# Side-chain recognition at the surface of an arsenate reductase family protein

The target is an arsenate reductase family protein from Amygdalobacter indicium. The site considered here combines an N-terminal loop and the helix that follows it with loops and helices from further along the chain. Its partner is a helical minibinder of 91 residues.

Target sequence: MTLYAYRACSTCRRAEKWLQEHQIDYNFVSVKTANLQTSDIVRWQKLSNLPLKRFFNTSGQVYRRLNLKDKLATLTEDEQRQILISDGMLLKRPILVAENFVLVGFQEAEWAAKLDKLA

Starting binder sequence: QSRAEEFIKDLEEFMEENPVSEKRRKFAELMREYYEKGASIKELYKVAGKFLEENFGYPSLKEFEKFLEELKDPDERYDFIMDNMIEEEDQ

Predicted complex (target, then binder):
């Protein structure tokens, strides 16, 4: 499993602590250095069953300076994915990517439900 | 002071556009108060670091200052501050 995260983010650290306490192995990848393709985002949408908007860091500075709140609804999903991968600071974190599911953001109950059987 | 003004503008636009927790609201009010008293961006960061330590317990003020030395980009500094004020209800 791969955890996409940002080193200064407290939510990301809580997720790491949770995984470690549950003895779940993972690879850490910084959102700033991840070399993502739009096909990765398509796959993650499918595996999470979440809309594309949930993958954006809406509190982030890049999101706000690009005025994405107003612009995303006017763009195709392919265009939105291109924007999302263009700057790692746009990516919601943490994201846990497993073979058959993807979790976006850290919610202990949701993570426990998906990961109980893997420990 | 244009950096301080930009910080306040970005923070207040976030507050207008999103449901925000009580702690985030108090933070925005505190930043506005210091800005109106003439605080530089450097002083605003220092006040932000104290707010994080007092209200969230992490990062400590020493850790905060260390992260600021590593994060020279104002956008990264803003995101660092905001990413450490996320509560469960903000999901």
């Amino acid at each position: 499993m791969t955890l996409y995260a940002y080193r200064a983010c407290s939510t990301c650290r809580r997720a790491e602590k949770w995984l470690q306490e549950h003895q779940i192995d993972y690879n850490f990848v910084s959102v700033k250095t991840a070399n993502l393709q739009t096909s990765d985002i398509v796959r993650w949408q499918k595996l999470s069953n979440l809309p594309l908007k949930r993958f954006f860091n809406t509190s982030g500075q890049v999101y706000r300076r690009l005025n994405l709140k107003d612009k995303l609804a006017t763009l195709t999903e392919d265009e939105q994915r291109q924007i999302l991968i263009s700057d790692g600071m746009l990516l919601k974190r943490p994201i846990l990517v497993a073979e058959n599911f993807v979790l976006v953001g850290f919610q202990e109950a949701e993570w426990a439900a998906k990961l109980d059987k893997l420990a | 002071q244009s950096r301080a003004e930009e910080f306040i503008k970005d923070l207040e636009e976030f507050m207008e556009e999103n449901p925000v927790s009580e702690k985030r609201r108090k933070f925005a009010e505190l930043m506005r108060e210091y800005y109106e008293k003439g605080a530089s961006i450097k002083e605003l960061y220092k006040v932000a670091g104290k707010f994080l330590e007092e209200n969230f317990g992490y990062p400590s003020l020493k850790e905060f200052e260390k992260f600021l030395e590593e994060l020279k980009d104002p956008d990264e500094r803003y995101d660092f501050i905001m990413d450490n004020m996320i509560e469960e209800e903000d999901q």

All structures and changes in binding described here are computed, and none is measured. Each variant is compared with the working design, the best sequence up to that point, and edits always refer to the binder. The first working design is the starting sequence, which has no reliable predicted position on the target.

## 1. Q91->L

Once Q91->L is in the sequence, predicted affinity is about the same. The edit replaces an amide with a hydrophobic side chain in the binder's C-terminal loop. Neither version docks convincingly, so no contacts can be assigned, and Q91 stays.

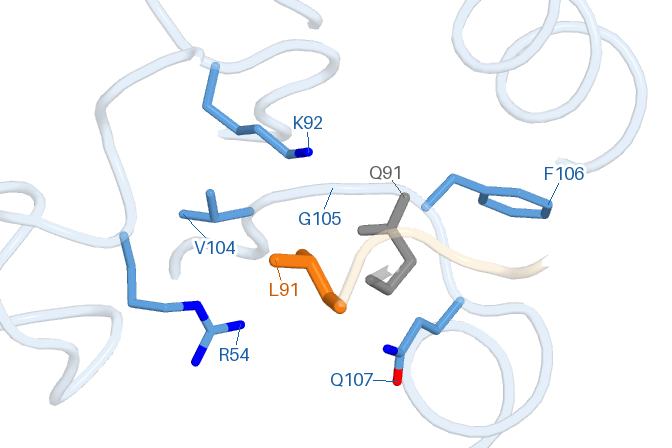
Q91->L with target R54, K92 and V104 to Q107, showing the old side chain in gray, the new one in orange and target residues in blue. Only one of the repeated predictions is pictured each time, with dashes for its possible hydrogen bonds; only those that persist from model to model count as bonds in the text.

## 2. E76->F

E76->F, applied to this binder, is predicted to yield a looser complex. Helix 5 gives up a negative charge for an aromatic ring. The binder's placement remains uncertain, leaving no structural explanation, and the edit is dropped.

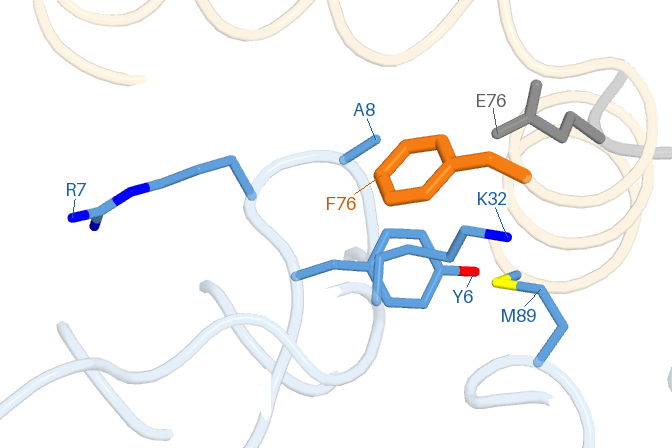
E76->F with target Y6, R7, A8, K32 and M89.

## 3. D10->K

Predicted affinity for the target falls after D10->K. This reverses a charge in helix 1, which might be unwelcome near an arginine-rich surface, though there is no dependable model of the complex to confirm it. D10 is kept.

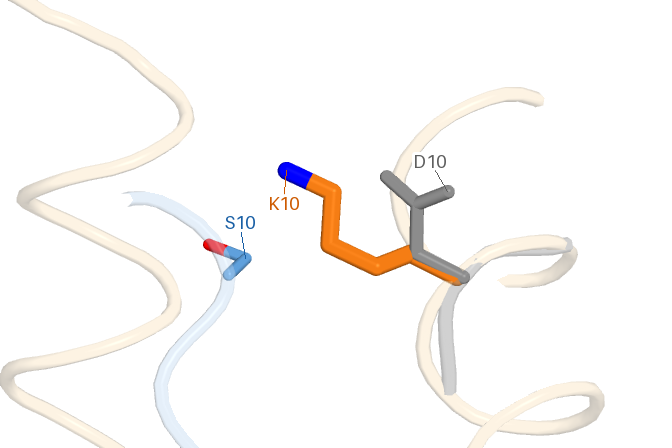
D10->K with target S10, the old binder laid onto the new pose.

## 4. D83->W

The computed effect of D83->W on binding is negative. A small acid in helix 5 becomes the bulkiest aromatic residue. With the docking unresolved, size and charge cannot be told apart as causes, and the edit is set aside.

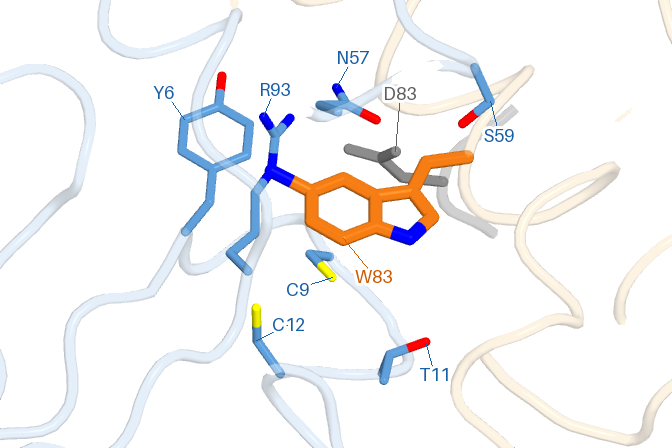
D83->W with target Y6, C9, T11, C12, N57, S59 and R93.

## 5. D10->R

Judged against the working design, D10->R reduces predicted binding. The binder still finds no definite position. Both basic replacements in this part of helix 1 fare worse than aspartate, suggesting that positive charge is a poor fit, and D10 remains.

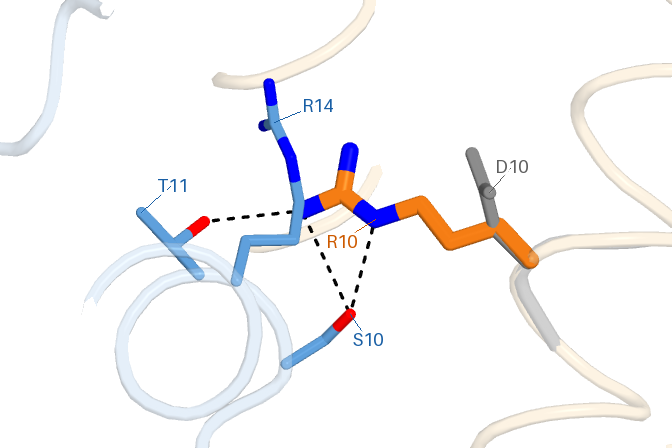
D10->R with target S10, T11 and R14, the old binder laid onto the new pose.

## 6. D83->G

Adding D83->G to the binder should make little difference to modelled binding. Removing this helix 5 side chain costs less than enlarging it, so bulk may have been tryptophan's problem. The docking is still unsettled, however, and D83 is retained.

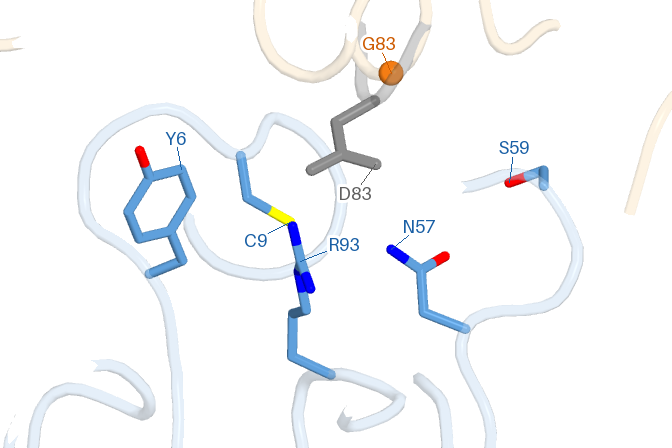
D83->G with target Y6, C9, N57, S59 and R93.

## 7. D75->M

With D75->M in the sequence, predicted affinity is lower. A short carboxylate in helix 5 becomes a flexible, uncharged thioether. Neither sequence gives trustworthy contacts to account for the decline, and the working design is unchanged.

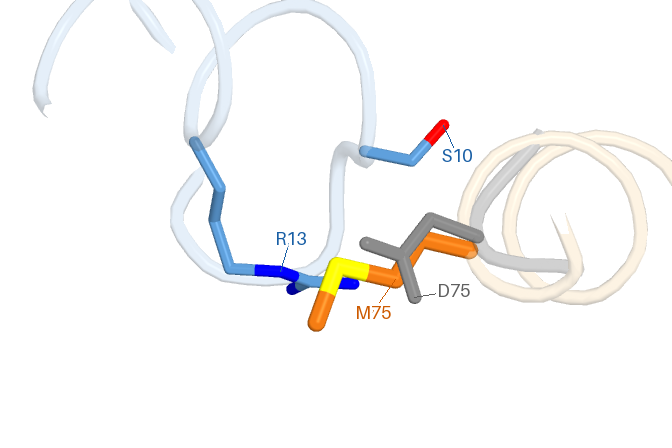
D75->M with target S10 and R13, the old binder laid onto the new pose.

## 8. D79->E

D79->E is expected to yield a looser binder of the target. The charge in helix 5 is preserved but extended by one methylene group. Reach may matter here, although the uncertain placement cannot show why. D79 stays.

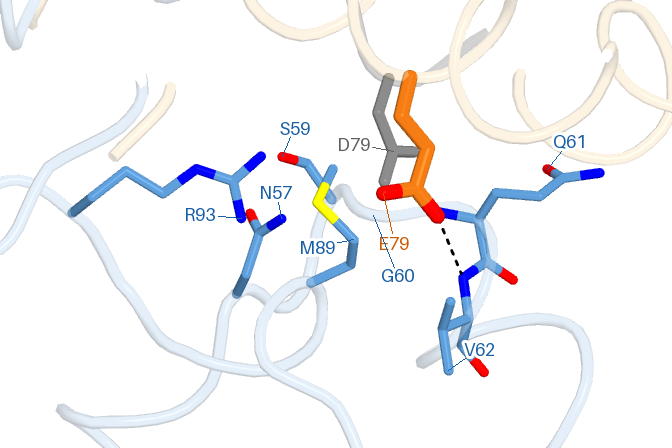
D79->E with target N57, S59 to V62, M89 and R93.

## 9. E70->I

Computed affinity is reduced after E70->I. An acid in helix 4 gives way to a branched hydrocarbon, and the complex remains poorly defined. The cause is unclear, and the edit is not carried forward.

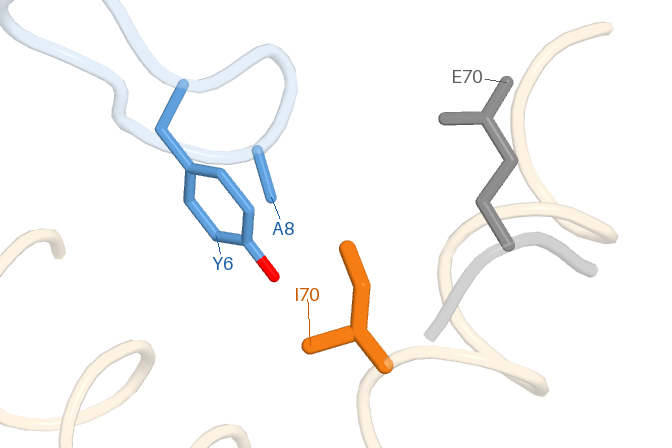
E70->I with target Y6 and A8, the old binder laid onto the new pose.

## 10. Y78->F

The predicted effect of Y78->F on binding is strongly positive. Removing one hydroxyl from helix 5 turns an undefined complex into a well-defined one, with the phenylalanine ring resting against target Q61.

A hydroxyl is costly to bury without a hydrogen-bonding partner, so its removal may let the helix settle against the target. This is only an inference, since tyrosine has no reliable contacts for comparison. The variant becomes the working design.

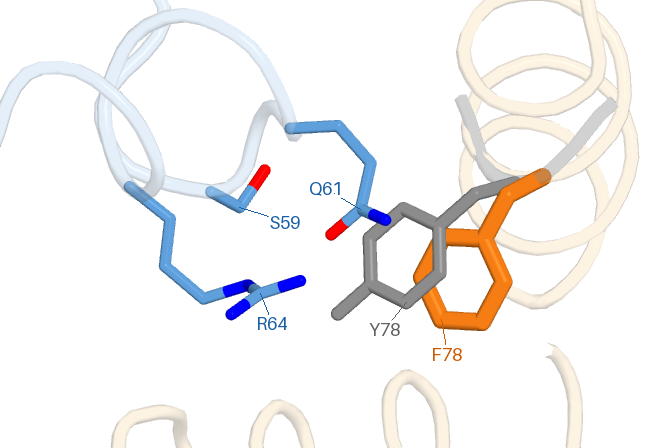
Y78->F with target S59, Q61 and R64.

## 11. L71->W

Relative to the working design, L71->W brings a large reduction in predicted binding. Leucine in this binder loop only grazes target Y6 and K32, whereas tryptophan presses against both. Elsewhere, binder D75 loses its hydrogen bond to target Q61. The larger ring may gain local contact by displacing the neighboring helix, and L71 is kept.

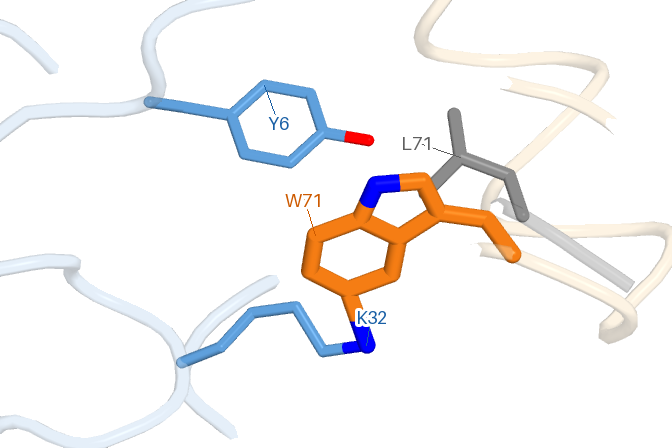
L71->W with target Y6 and K32.

## 12. E76->K

Adding E76->K to the binder should make binding much weaker in the model. Glutamate in helix 5 forms a salt bridge with target K32, but with lysine the binder no longer has a dependable position. Setting two positive charges opposite each other is a plausible cause. E76 remains.

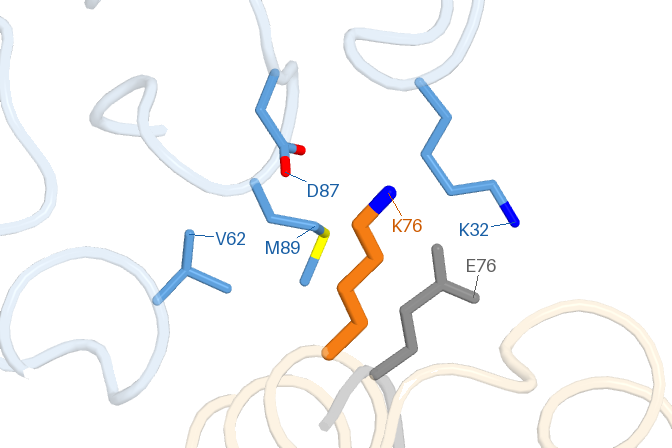
E76->K with target K32, V62, D87 and M89.

## 13. F78->L

Once F78->L is introduced, predicted affinity is lower. Leucine still lies against target Q61, but binder D10 and D75 both lose their hydrogen bonds to that residue. A flat ring may hold the glutamine in place better than a branched chain does. Taken with tyrosine, this points to an aromatic side chain without a polar tip, and F78 stays.

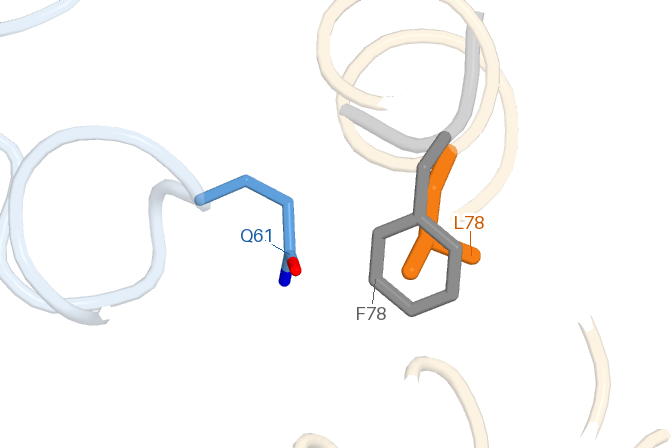
F78->L with target Q61.

## 14. D75->E

D75->E, applied to the working design, is predicted to yield a much looser binder. Aspartate sits against target Q61 and R65, hydrogen bonding to the first and forming a salt bridge with the second. With glutamate, the docking becomes uncertain. Because the charge is the same, the likely problem is the extra length, and the edit is dropped.

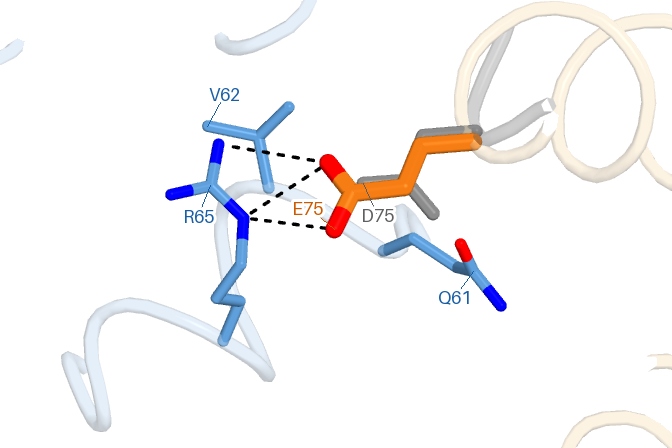
D75->E with target Q61, V62 and R65.

## 15. E76->Y

Predicted affinity for the target declines after E76->Y. Tyrosine gives up the salt bridge with target K32, instead lying against target K32, V62, D87 and M89 and hydrogen bonding to D87. Binder L71 also closes on target K32, and binder D83 gains a hydrogen bond to target Y6.

Binder D75, however, loses its hydrogen bond to target Q61. The added contacts apparently fail to compensate for the two lost polar interactions, so E76 is retained.

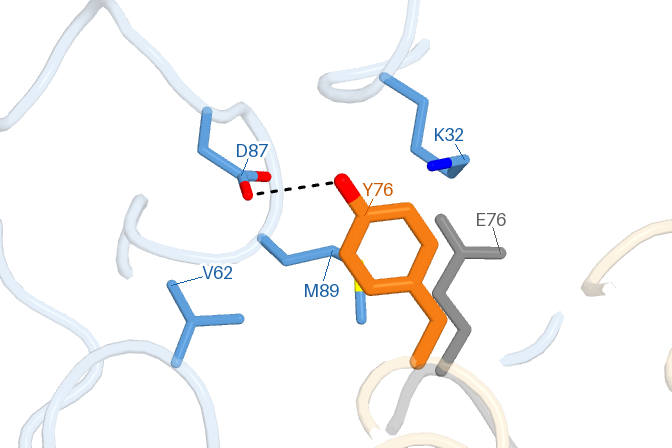
E76->Y with target K32, V62, D87 and M89.

## 16. Y58->Q

The computed effect of Y58->Q on binding is positive. Tyrosine in this binder loop leans on target S10 and R13, whereas glutamine hydrogen bonds to R13. Binder D83 also gains a backbone-to-backbone hydrogen bond with target S10, and binder N84 gains a hydrogen bond to target R13.

The slimmer amide can accept a hydrogen bond from arginine and may leave room for helix 5 to approach. The edit joins Y78->F in the working design.

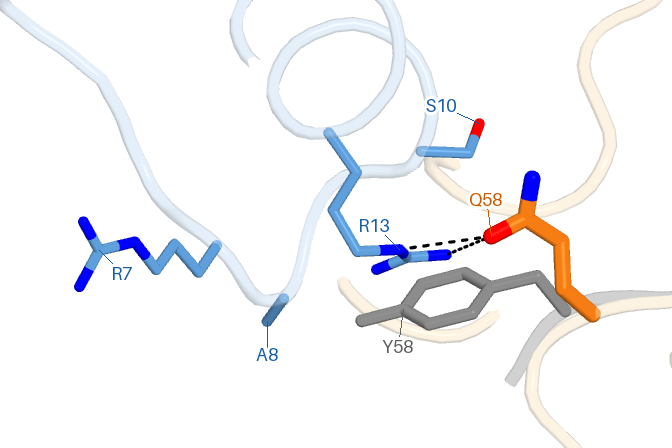
Y58->Q with target R7, A8, S10 and R13.

## 17. E76->D

Compared with the working design, E76->D reduces predicted binding. Both acids form a salt bridge with target K32, so the contacts do not explain the difference. Glutamate's longer reach or greater helix propensity might contribute, and it stays.

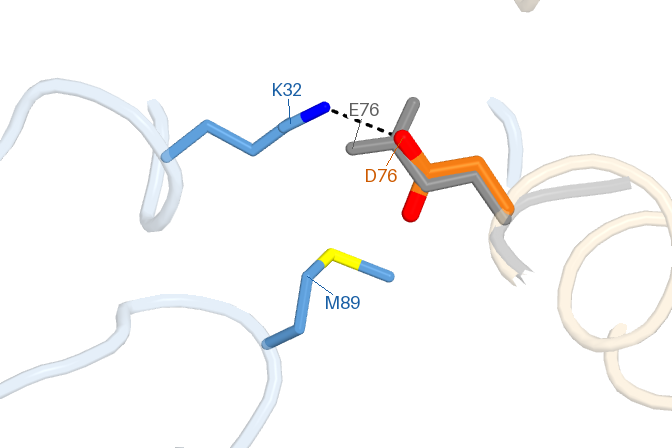
E76->D with target K32 and M89.

## 18. D75->E

Adding D75->E to the binder that now carries Q58 should make modelled binding much weaker. This time glutamate has a defined position against target Q61 and R65 and keeps the salt bridge with R65. It lacks aspartate's hydrogen bond to Q61, though, and binder D10 loses its own salt bridge with R65. The longer acid appears to upset a shared network, and D75 is kept.

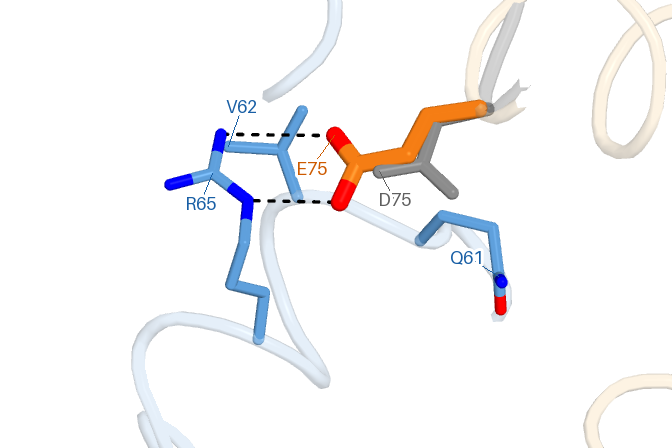
D75->E with target Q61, V62 and R65.

## 19. F14->L

With F14->L in the sequence, predicted affinity is lower. Phenylalanine in helix 1 rests against target S59, which leucine only brushes. Binder D10 gains close contact with target Q61, but this apparently does not offset the loss of the ring's broad surface. F14 remains.

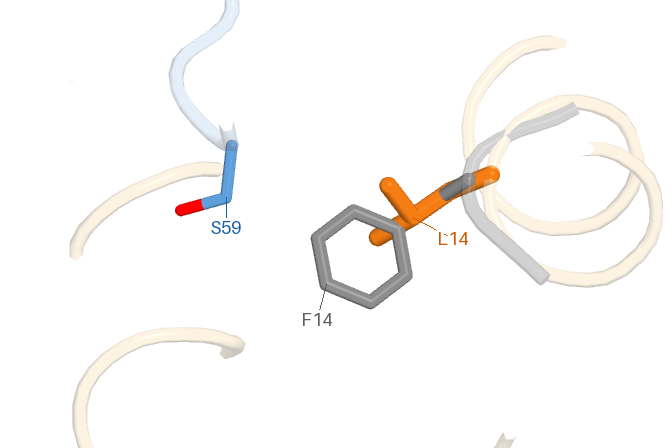
F14->L with target S59.

## The resulting design

The best design overall is variant 16, carrying Y78->F + Y58->Q. It has a well-defined modelled interface and is predicted to bind far better than the starting sequence.

Final binder sequence: QSRAEEFIKDLEEFMEENPVSEKRRKFAELMREYYEKGASIKELYKVAGKFLEENFGQPSLKEFEKFLEELKDPDERFDFIMDNMIEEEDQ

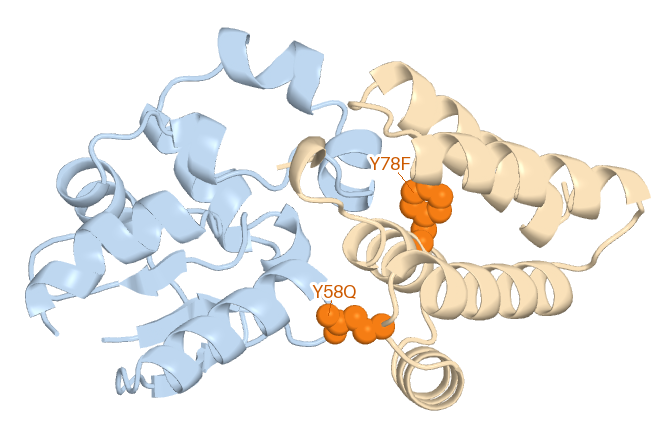
The whole final complex, with the target in pale blue, the binder in pale orange and the side chains that differ from the start as orange spheres.

## What the target asks of a binder

The predictions favor an acidic binder face, largely on helix 5, organized around target Q61. That glutamine hydrogen bonds to binder D10 and D75, lies against binder F78, and offers its backbone to binder D79. Phenylalanine is preferred at binder position 78, and aspartate over glutamate at 75 and, less certainly, at 79.

The surrounding basic residues take carboxylates. Target R65 pairs with binder D10 and D75, target R64 with binder D10 and E13, target K32 with binder E76, and target R93 with binder D83. Glutamate is the best residue tried at binder position 76.

Near target A8, S10 and R13, the predictions favor compact hydrogen-bonding groups, supplied by binder Q58, D83 and N84. Binder F14 and N18 cover target S59, with the ring preferred to leucine at 14. Binder F67 lies against target R7 and A8, and binder F80 against A8, although these two binder positions, like 13, 18 and 84, are untested by edits.

The changes to avoid are positive charge at binder positions 10 and 76, tryptophan at 71 or 83, tyrosine at 58 or 78, and altered acid length at 75 or 76. Wherever a variant gives up a hydrogen bond to target Q61, predicted binding falls, even when it adds contact elsewhere.